Fitting an antibody Fv to a Hymenobacter SusG-like domain

A surface that mixes small polar side chains and exposed backbone with aromatic and aliphatic patches poses an awkward chemical problem: a binder has to cover the greasy parts without stranding the hydrogen-bonding groups between them. Here that surface belonged to an alpha-amylase SusG-like C-terminal domain-containing protein from Hymenobacter, and the binder was an antibody Fv. All structures and binding effects were computed, so however plausible, they remain unmeasured predictions.

Target sequence: MHKLLLAEKRAYKQLLGARVGSAALRVGTPTAYSTANVCAFTKTAGSEQAFVVANVRNSTQAYPLPATLANTTWTYALTGGSFTLGTTLALPAYGYLVLKK

Starting Fv: VH: DVQLQESGPSLVKPSQTLSLTCSVTGDGSSFVQLSWIRKFPGNRLEYMGYVLNENFTMYNPSLKSRISITRDTSKNQYYLDLNSVTTEDTATYYCANMNHDYWGQGTLVTVSA VL: DIVLTQSPATLSVTPGNSVSLSCRASQSVGSHLHWYQQKSHESPRLLIKYASTLHSGIPSRFRGRGRGTRFRLSINSVETEDFGMYFCQQDYDNLYTFGGGTKLEIK

The predicted pose of the binder on its target:
């Protein structure tokens, strides 16, 4: 629980920083994609999307991507640069991503 | 444009830690996805791992017990530490941003007694 | 992890002739397969991204094809500047890997 809360807090800090550059994060409609081990959701505002994913376990998790997200290319929300989602995303312990497009 | 440059020792003794720095400079970029790649004497490339600006680090499984990739965003620097080196770690080490095809010039590190 | 196997290991060619290099993936990578060139004493440079898209500034004599597990890089009318190492690289999953390389050398 305490480490689960820390992983969520780290993702939340990234969300706060990313909201300045993302209408989807500010006002978007959420869709949940979480599993027992991975907190995941999208937020959509018009043509803009954000994808947030966080491993809440103290071990590497292989997260199978939903079909609508698989094989898509995104931009890191805070830094720019491309990140490609395959069909499975390897997440290090408590690892997280905040992506937009 | 973003510019990358590797620095560190050119000679490391077996069993020691190889420590390299990648310095990132250039127009407007303070955050870079950064990868470490090495080229062995036989001209094979190995993807060692990468760090994202979002505290997300992935390592080649063959190295995961010995490798650490970290960053200091205030200095715009990235670090590679490879523990317990052997002569098989002799290689030219590159830092790179693969998304934009930016590469450092590479630095040869020889592991020798 | 995903293993990329390149063949042949060495390819000898007379300038002006054409060549084809192979990369085989241990599992499907869709089109997430890229080609790099590395000449002696230089850093690698990107030639082809996403199996078939020519990177900016790369001559049109380079051509990539393939999808899934089988990929090819073709060089039409090889020029003397083309000799060196060629690598395929995948980013299908986020445990990225390179192939073992093909050395293109003068015959």
């Amino acid at each position: 629980m305490h480490k689960l809360l820390l992983a969520e807090k780290r993702a939340y800090k990234q969300l706060l920083g990313a909201r300045v550059g993302s209408a989807a994060l500010r006002v978007g409609t959420p869709t949940a994609y979480s599993t027992a081990n991975v907190c995941a959701f999208t937020k959509t505002a018009g043509s803009e999307q954000a994808f947030v994913v966080a491993n809440v376990r103290n071990s590497t998790q292989a997260y199978p991507l939903p079909a609508t997200l698989a094989n898509t290319t995104w931009t890191y929300a805070l830094t720019g640069g491309s990140f490609t989602l395959g069909t499975t995303l390897a997440l290090p312990a408590y690892g997280y991503l905040v992506l937009k497009k | 444009d973003v510019q990358l440059q590797e620095s560190g020792p050119s000679l490391v003794k077996p069993s020691q830690t190889l420590s390299l720095t990648c310095s990132v400079t250039g127009d407007g970029s303070s955050f870079v996805q950064l990868s470490w790649i090495r080229k062995f004497p036989g001209n094979r490339l190995e993807y060692m791992g990468y760090v994202l600006n979002e505290n997300f680090t992935m390592y080649n499984p063959s190295l995961k017990s010995r490798i650490s990739i970290t960053r200091d965003t205030s200095k715009n620097q990235y670090y590679l530490d490879l523990n317990s080196v052997t002569t098989e770690d002799t290689a030219t080490y590159y830092c790179a941003n693969m998304n934009h095809d930016y590469w450092g010039q590479g630095t040869l590190v020889t592991v020798s007694a | 992890d995903i293993v990329l196997t390149q063949s042949p290991a060495t390819l000898s060619v007379t300038p002006g002739n054409s060549v084809s290099l192979s990369c085989r993936a241990s599992q499907s990578v869709g089109s997430h397969l890229h080609w790099y060139q590395q000449k002696s004493h230089e850093s690698p440079r990107l030639l082809i991204k996403y199996a078939s898209t020519l990177h900016s500034g790369i001559p049109s004599r380079f051509r990539g094809r393939g999808r899934g597990t089988r990929f090819r890089l073709s060089i039409n009318s090889v020029e003397t500047e083309d000799f060196g190492m060629y690598f395929c690289q995948q980013d299908y999953d986020n445990l990225y890997t390179f192939g073992g390389g093909t050395k293109l050398e003068i015959k």

Binder residues are marked HC or LC, for heavy or light chain, and numbered sequentially along each chain; unmarked residues belong to the target. At the outset, HC CDR2 lay against the stretch from Leu91 to Leu97, while LC CDR3 met Phe83, Gly86 and Ala90.

Round 1 tested HC Met98Asn in CDR3, where the methionine had no persistent contact with the target. Predicted affinity improved, and the variant became the current lead. The asparagine had no persistent contact either, but HC Leu52 now packed on Phe83, and HC Asn53 lay against Tyr96 and hydrogen-bonded to its backbone. The benefit was probably indirect, through the seating of neighboring loops.

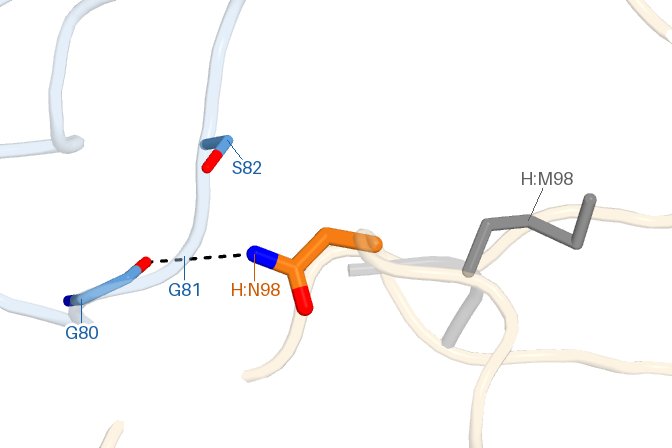
HC Met98Asn near Gly80, Gly81 and Ser82, with the old side chain gray, the new one orange and target residues blue. Throughout, dashed lines are the polar contacts of just the one model drawn; a bond that most other predictions lack is treated as absent in the text.

Round 2 made HC Phe31Tyr in CDR1, at a ring that rested on Thr79. This binder was expected to bind more avidly than the current lead, and replaced it. Tyrosine kept the same contact, and LC Asn94 packed on Ala90. The hydroxyl may have suited a partly exposed position, though it showed no hydrogen bond to the target.

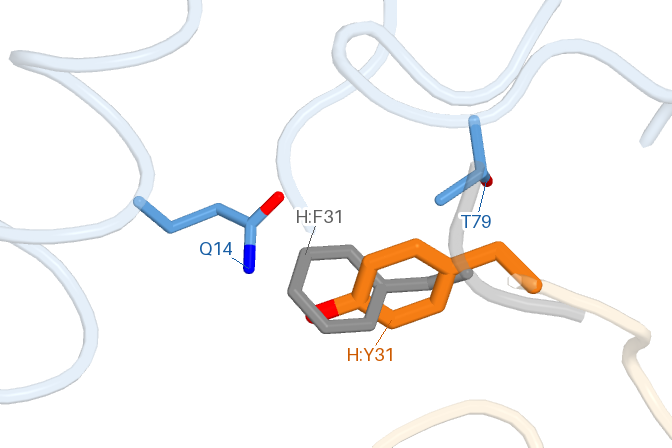
HC Phe31Tyr with Gln14 and Thr79.

Round 3 tried LC His32Phe in CDR1, where the histidine packed on Thr84. The prediction classed the mutant as strongly affinity-reducing, and it was dropped. No reliable pose emerged, so there were no contacts to explain why phenylalanine fared poorly in this background.

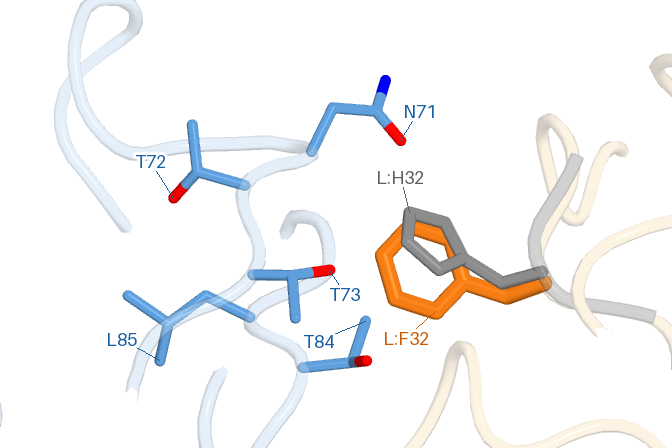
LC His32Phe with Asn71, Thr72 and Thr84.

Round 4 combined HC Tyr31Arg with HC Asn55Phe in CDR2. The tyrosine rested on Thr79; the asparagine packed on Tyr96 and hydrogen-bonded to Arg10 and the Tyr94 backbone. Predicted affinity held about steady, and the current lead stayed. HC Arg31 kept Thr79 and bonded to its backbone, while HC Phe55 spread across Leu6, Ala7, Arg10, Tyr94 and Tyr96. HC Glu54 left Tyr96 for a salt bridge with Arg10. The new interactions may simply have offset the lost ones.

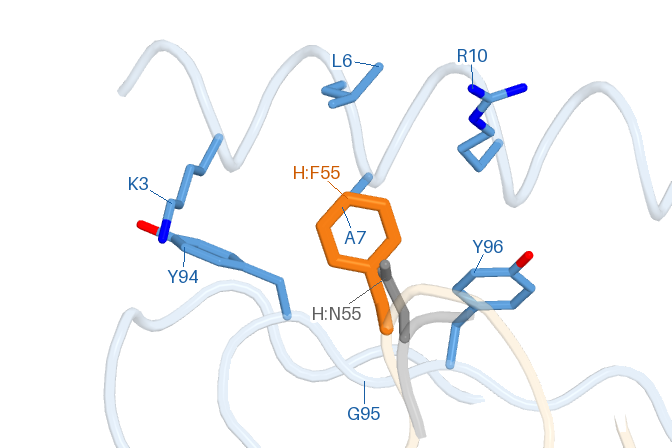
HC Asn55Phe with Leu6, Ala7, Arg10, Tyr94 and Tyr96.

Round 5 paired LC His32Phe, at the Thr84 contact, with LC Tyr92Gln in CDR3. The tyrosine hydrogen-bonded to Asn71, packed on Gly86 and Thr87, and made a backbone-to-backbone hydrogen bond with Gly86. The binder was expected to bind far less avidly than the current lead and was discarded. It could not be placed with confidence, and since LC His32Phe alone had done likewise, the glutamine's share was unclear.

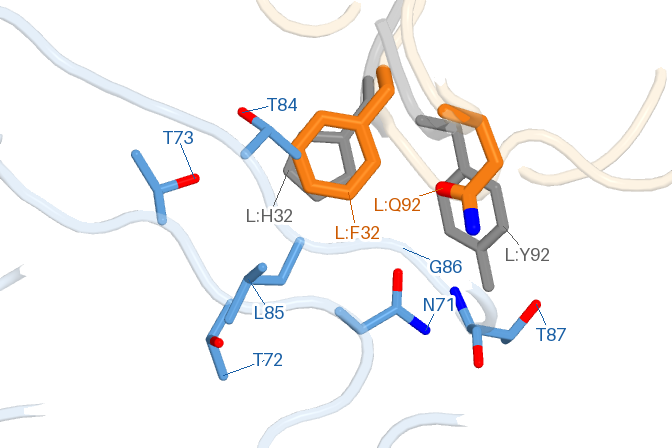
LC Tyr92Gln and LC His32Phe with Asn71, Thr84, Gly86 and Thr87.

Round 6 introduced LC Asp91Leu, at a CDR3 residue that only grazed Thr84. The mutant was predicted to be strongly affinity-reducing and was not kept. No dependable pose was found. The aspartate may have supported the loop or suited its polar surroundings in a way its slight contact did not reveal.

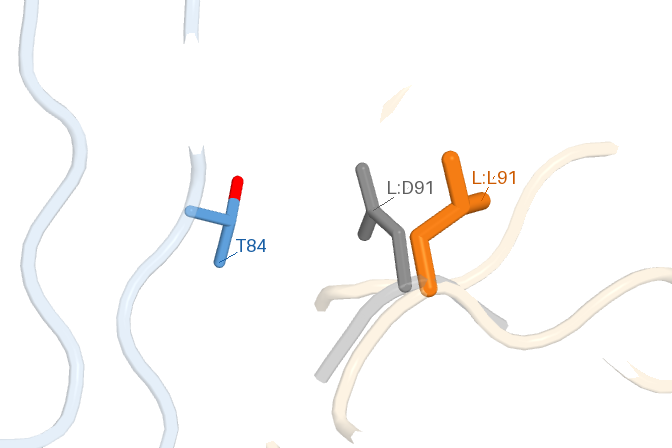
LC Asp91Leu beside Thr84.

Round 7 changed both neighbors, with LC Asp91Ala near Thr84 and LC Tyr92Leu against Asn71, Gly86 and Thr87. Computed affinity declined sharply, leaving the current lead in place. The alanine made no lasting contact, and the leucine only brushed Gly86, Thr87 and Thr88. LC His32 moved from Thr84 to Asn71 and Gly86, and HC CDR2 lost contacts with Tyr94 and Tyr96. The whole Fv seemed to have shifted, though neither substitution could be singled out.

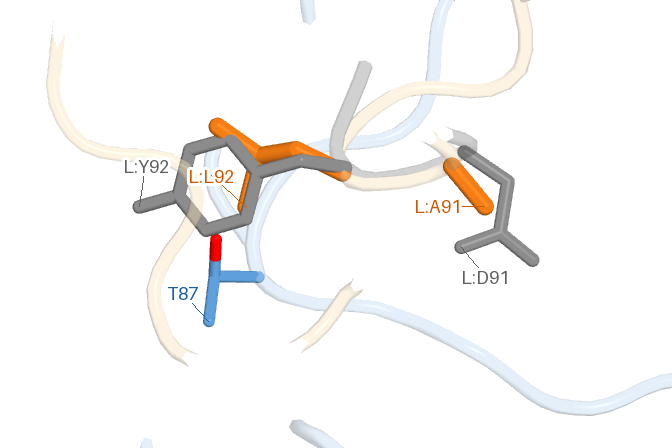
LC Tyr92Leu and LC Asp91Ala with Thr87.

Round 8 tested LC Gly30Leu, at a CDR1 glycine with no regular target contact. The binder was expected to bind less avidly than the current lead and was set aside. Leucine did reach Asn71, but a hydrocarbon against an amide probably offered little, and the loop may have needed glycine's backbone freedom.

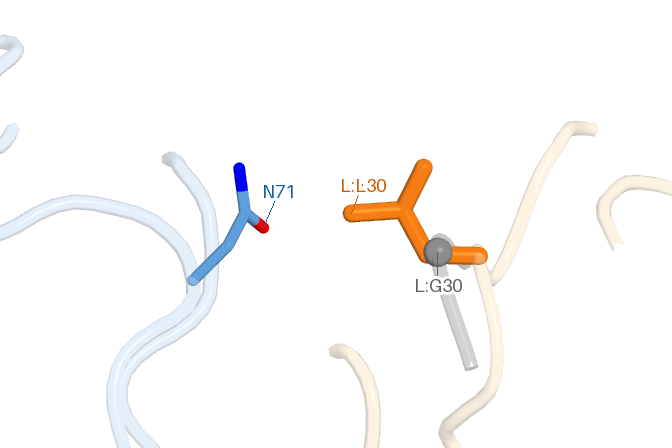
LC Gly30Leu beside Asn71.

Round 9 made HC Phe56Met in CDR2, where the ring packed on Leu91, Pro92, Gly95 and Leu97. The prediction classed it as strongly affinity-reducing, and it was dropped. The complex had no convincing pose. A flexible methionine presumably could not replace a broad, rigid ring on this hydrophobic patch.

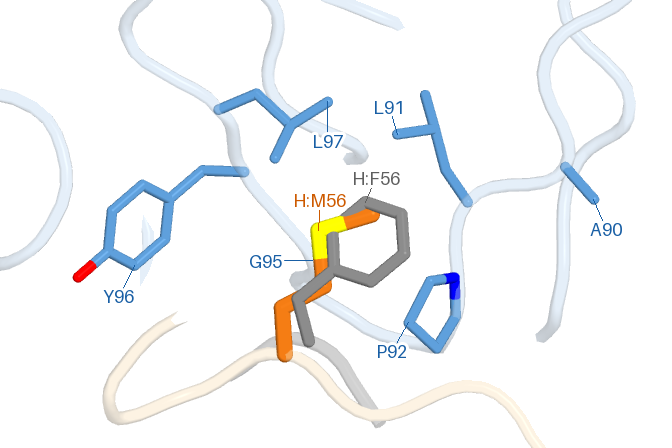
HC Phe56Met with Leu91, Pro92, Gly95 and Leu97.

Round 10 coupled HC Phe56Leu, on that same patch, with LC Asn94Gly in CDR3. The asparagine packed on Phe83 and Ala90 and hydrogen-bonded to the Ala90 backbone. Predicted affinity fell steeply, and the pair was discarded. Again no pose could be trusted. Losing either the ring or the amide could have been responsible.

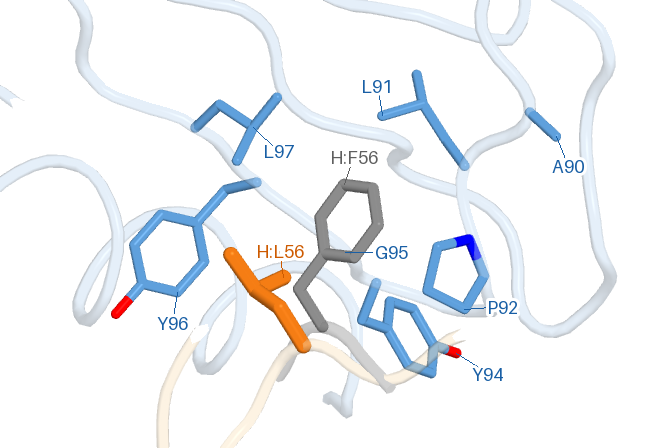
HC Phe56Leu with Leu91, Pro92, Gly95 and Leu97.

Round 11 tried HC Gln33Ser in CDR1, where glutamine packed on Tyr76 and hydrogen-bonded to Thr79. This binder was expected to bind less avidly than the current lead and was not kept. Serine held neither contact, most likely because it was too short to reach.

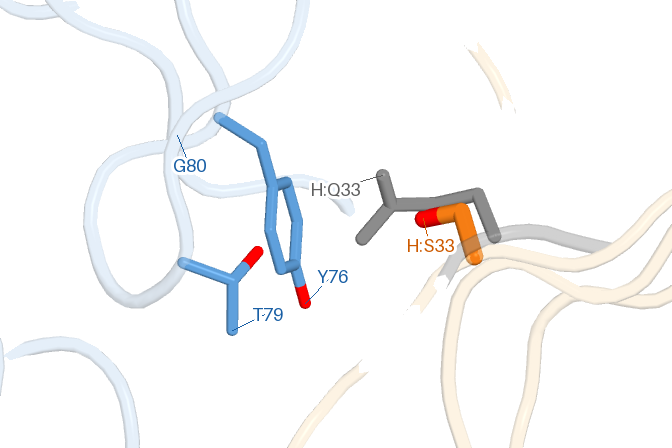
HC Gln33Ser with Tyr76, Thr79 and Gly80.

Round 12 introduced LC Tyr92Asp, replacing the ring that spanned Asn71, Gly86 and Thr87. The mutant was computed to be strongly affinity-reducing and was dropped. Aspartate only skimmed those residues. LC Tyr50 picked up Thr84, but HC Asn55 lost its bonds to Arg10 and Tyr94, and HC Glu54 left Tyr96. This single substitution suggested that the tyrosine helped to seat both chains.

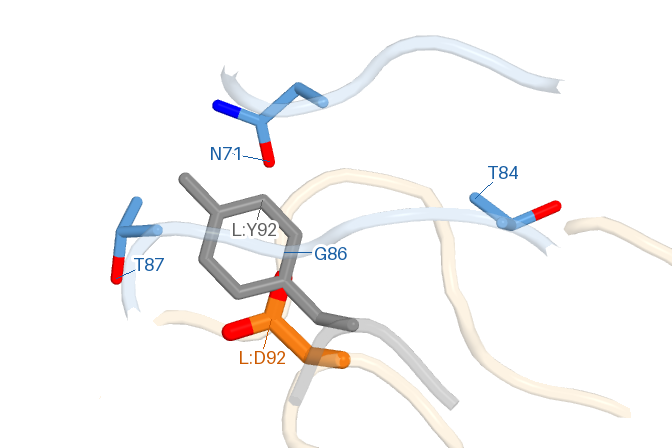
LC Tyr92Asp with Asn71, Gly86 and Thr87.

Round 13 replaced that tyrosine again, through LC Tyr92Pro, alongside LC Asp93Asn at a residue that lightly touched Thr88. Predicted affinity declined sharply, and the current lead stood. Both new residues made only glancing contacts, while HC Gln33 lost its bond to Thr79 and LC Asn94 its packing on Ala90. Proline lacks both an aromatic ring and a backbone NH, which may have mattered, but the two effects were not separated.

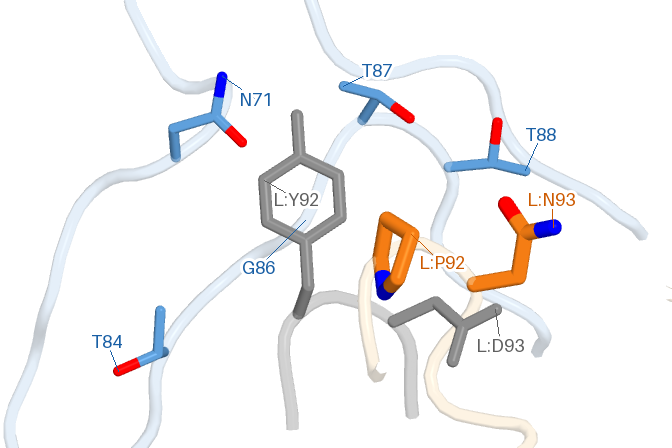
LC Tyr92Pro and LC Asp93Asn with Asn71, Gly86, Thr87 and Thr88.

Round 14 combined HC Gln33His, at the Tyr76 and Thr79 contact, with HC Asn55Phe, where the asparagine met Arg10, Tyr94 and Tyr96. The binder was expected to bind more avidly than the current lead, and both substitutions were carried forward. Histidine preserved the glutamine's packing and hydrogen bond. HC Phe55 covered Leu6, Ala7, Arg10, Tyr94 and Tyr96, and its backbone bonded to that of Gly95. HC Glu54 again traded Tyr96 for the Arg10 salt bridge, and LC His32 gained a bond to Thr84. Wider packing with polar contacts retained probably helped, although neither substitution was tested alone.

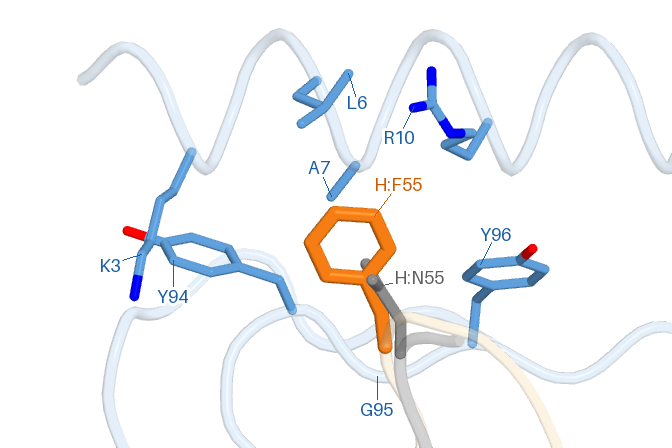
HC Asn55Phe with Leu6, Ala7, Arg10, Tyr94, Gly95 and Tyr96.

Round 15 revisited HC Tyr31Arg and LC His32Phe together. The tyrosine rested on Thr79, and the histidine now both packed on and bonded to Thr84. The prediction classed the mutant as affinity-enhancing, and it became the current lead. HC Arg31 kept Thr79, while LC Phe32 gave up the hydrogen bond but packed on Asn71, Thr72 and Thr84. HC Asn98 bonded to Tyr76, HC His33 packed on Thr79, and HC Asn99 packed on Ser82. Given round 3, the phenylalanine's effect apparently depended on the accompanying heavy-chain changes.

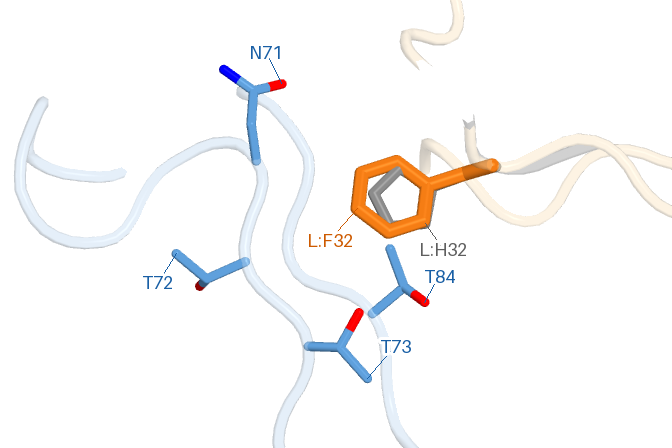
LC His32Phe with Asn71, Thr72, Thr73 and Thr84.

Round 16 tested LC Asn94Gln, where asparagine packed on Phe83, Leu89 and Ala90 and bonded to the Ala90 backbone. Computed affinity dropped steeply, and the variant was discarded. Glutamine kept that bond but lost Leu89. The backbone bond between LC Tyr92 and Gly86 also went, as did packing on Thr72 and Ser82. The extra methylene probably nudged the loop out of position.

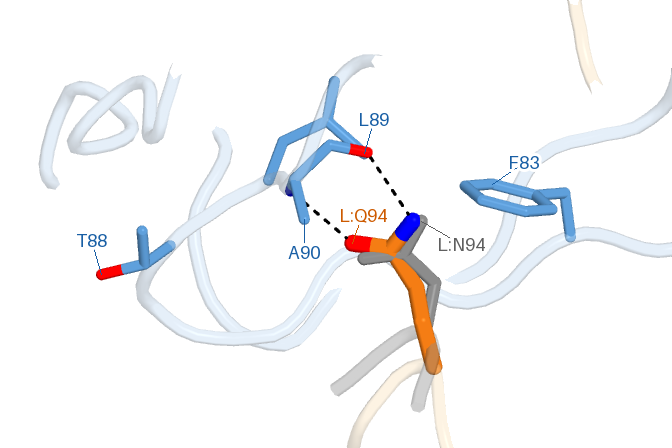
LC Asn94Gln with Phe83, Leu89 and Ala90.

Round 17 paired HC Arg31Leu, at the Thr79 contact, with LC Tyr92Glu, at the ring against Asn71, Gly86 and Thr87. The binder was expected to bind far less avidly than the current lead and was dropped. No credible pose formed. Round 12 made loss of the tyrosine the likelier cause, though the leucine could have contributed.

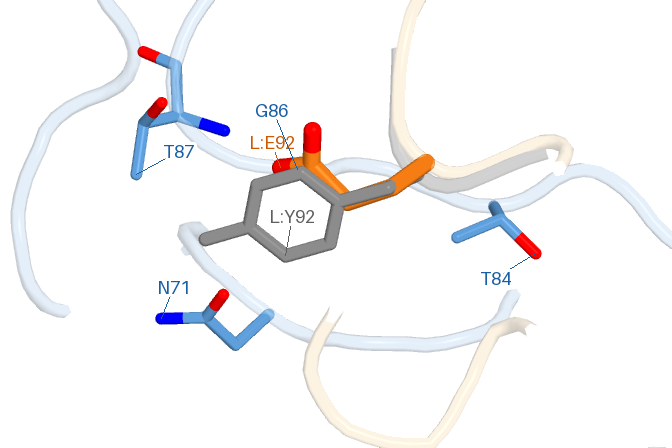
LC Tyr92Glu with Asn71, Gly86 and Thr87.

The best design overall came from round 15 and differed from the start by HC Phe31Arg, HC Gln33His, HC Asn55Phe, HC Met98Asn and LC His32Phe. Its interface was modelled with confidence, and its predicted binding was far better than the starting Fv's.

Final Fv: VH: DVQLQESGPSLVKPSQTLSLTCSVTGDGSSRVHLSWIRKFPGNRLEYMGYVLNEFFTMYNPSLKSRISITRDTSKNQYYLDLNSVTTEDTATYYCANNNHDYWGQGTLVTVSA VL: DIVLTQSPATLSVTPGNSVSLSCRASQSVGSFLHWYQQKSHESPRLLIKYASTLHSGIPSRFRGRGRGTRFRLSINSVETEDFGMYFCQQDYDNLYTFGGGTKLEIK

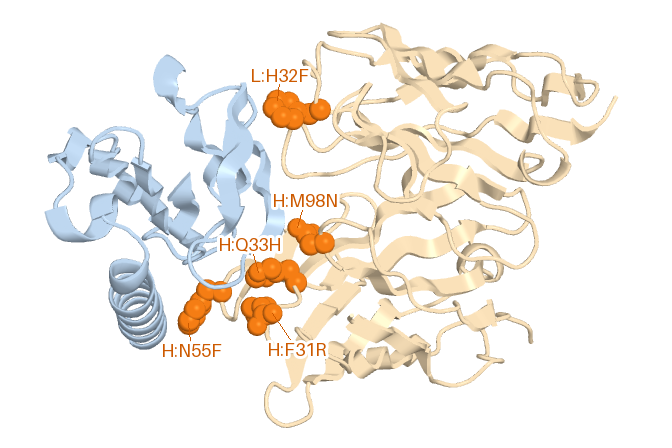
The final complex, with the target pale blue, the binder pale orange and side chains that differ from the start as orange spheres.

The predictions favored an interface built on aromatic rings and closely fitted polar groups. HC Phe56 covered the Leu91, Pro92 and Leu97 patch, and LC Tyr92 supplied both packing and hydrogen bonding at Asn71 and Gly86. LC position 94 favored asparagine against the Ala90 backbone, and LC position 91 aspartate, which bonded to Thr84 in the final model. HC position 33 wanted a polar side chain long enough to reach Tyr76 and Thr79, such as glutamine or histidine. Asparagine was preferred to methionine at HC position 98, and tyrosine or arginine served at HC position 31. Phenylalanines at HC position 55, beside the HC Glu54 salt bridge to Arg10, and at LC position 32 were favored only in particular combinations. The changes to avoid, on these predictions, were removing the ring of HC Phe56 or LC Tyr92, lengthening LC Asn94, shortening HC position 33 to serine, and putting leucine at LC position 30 or 91.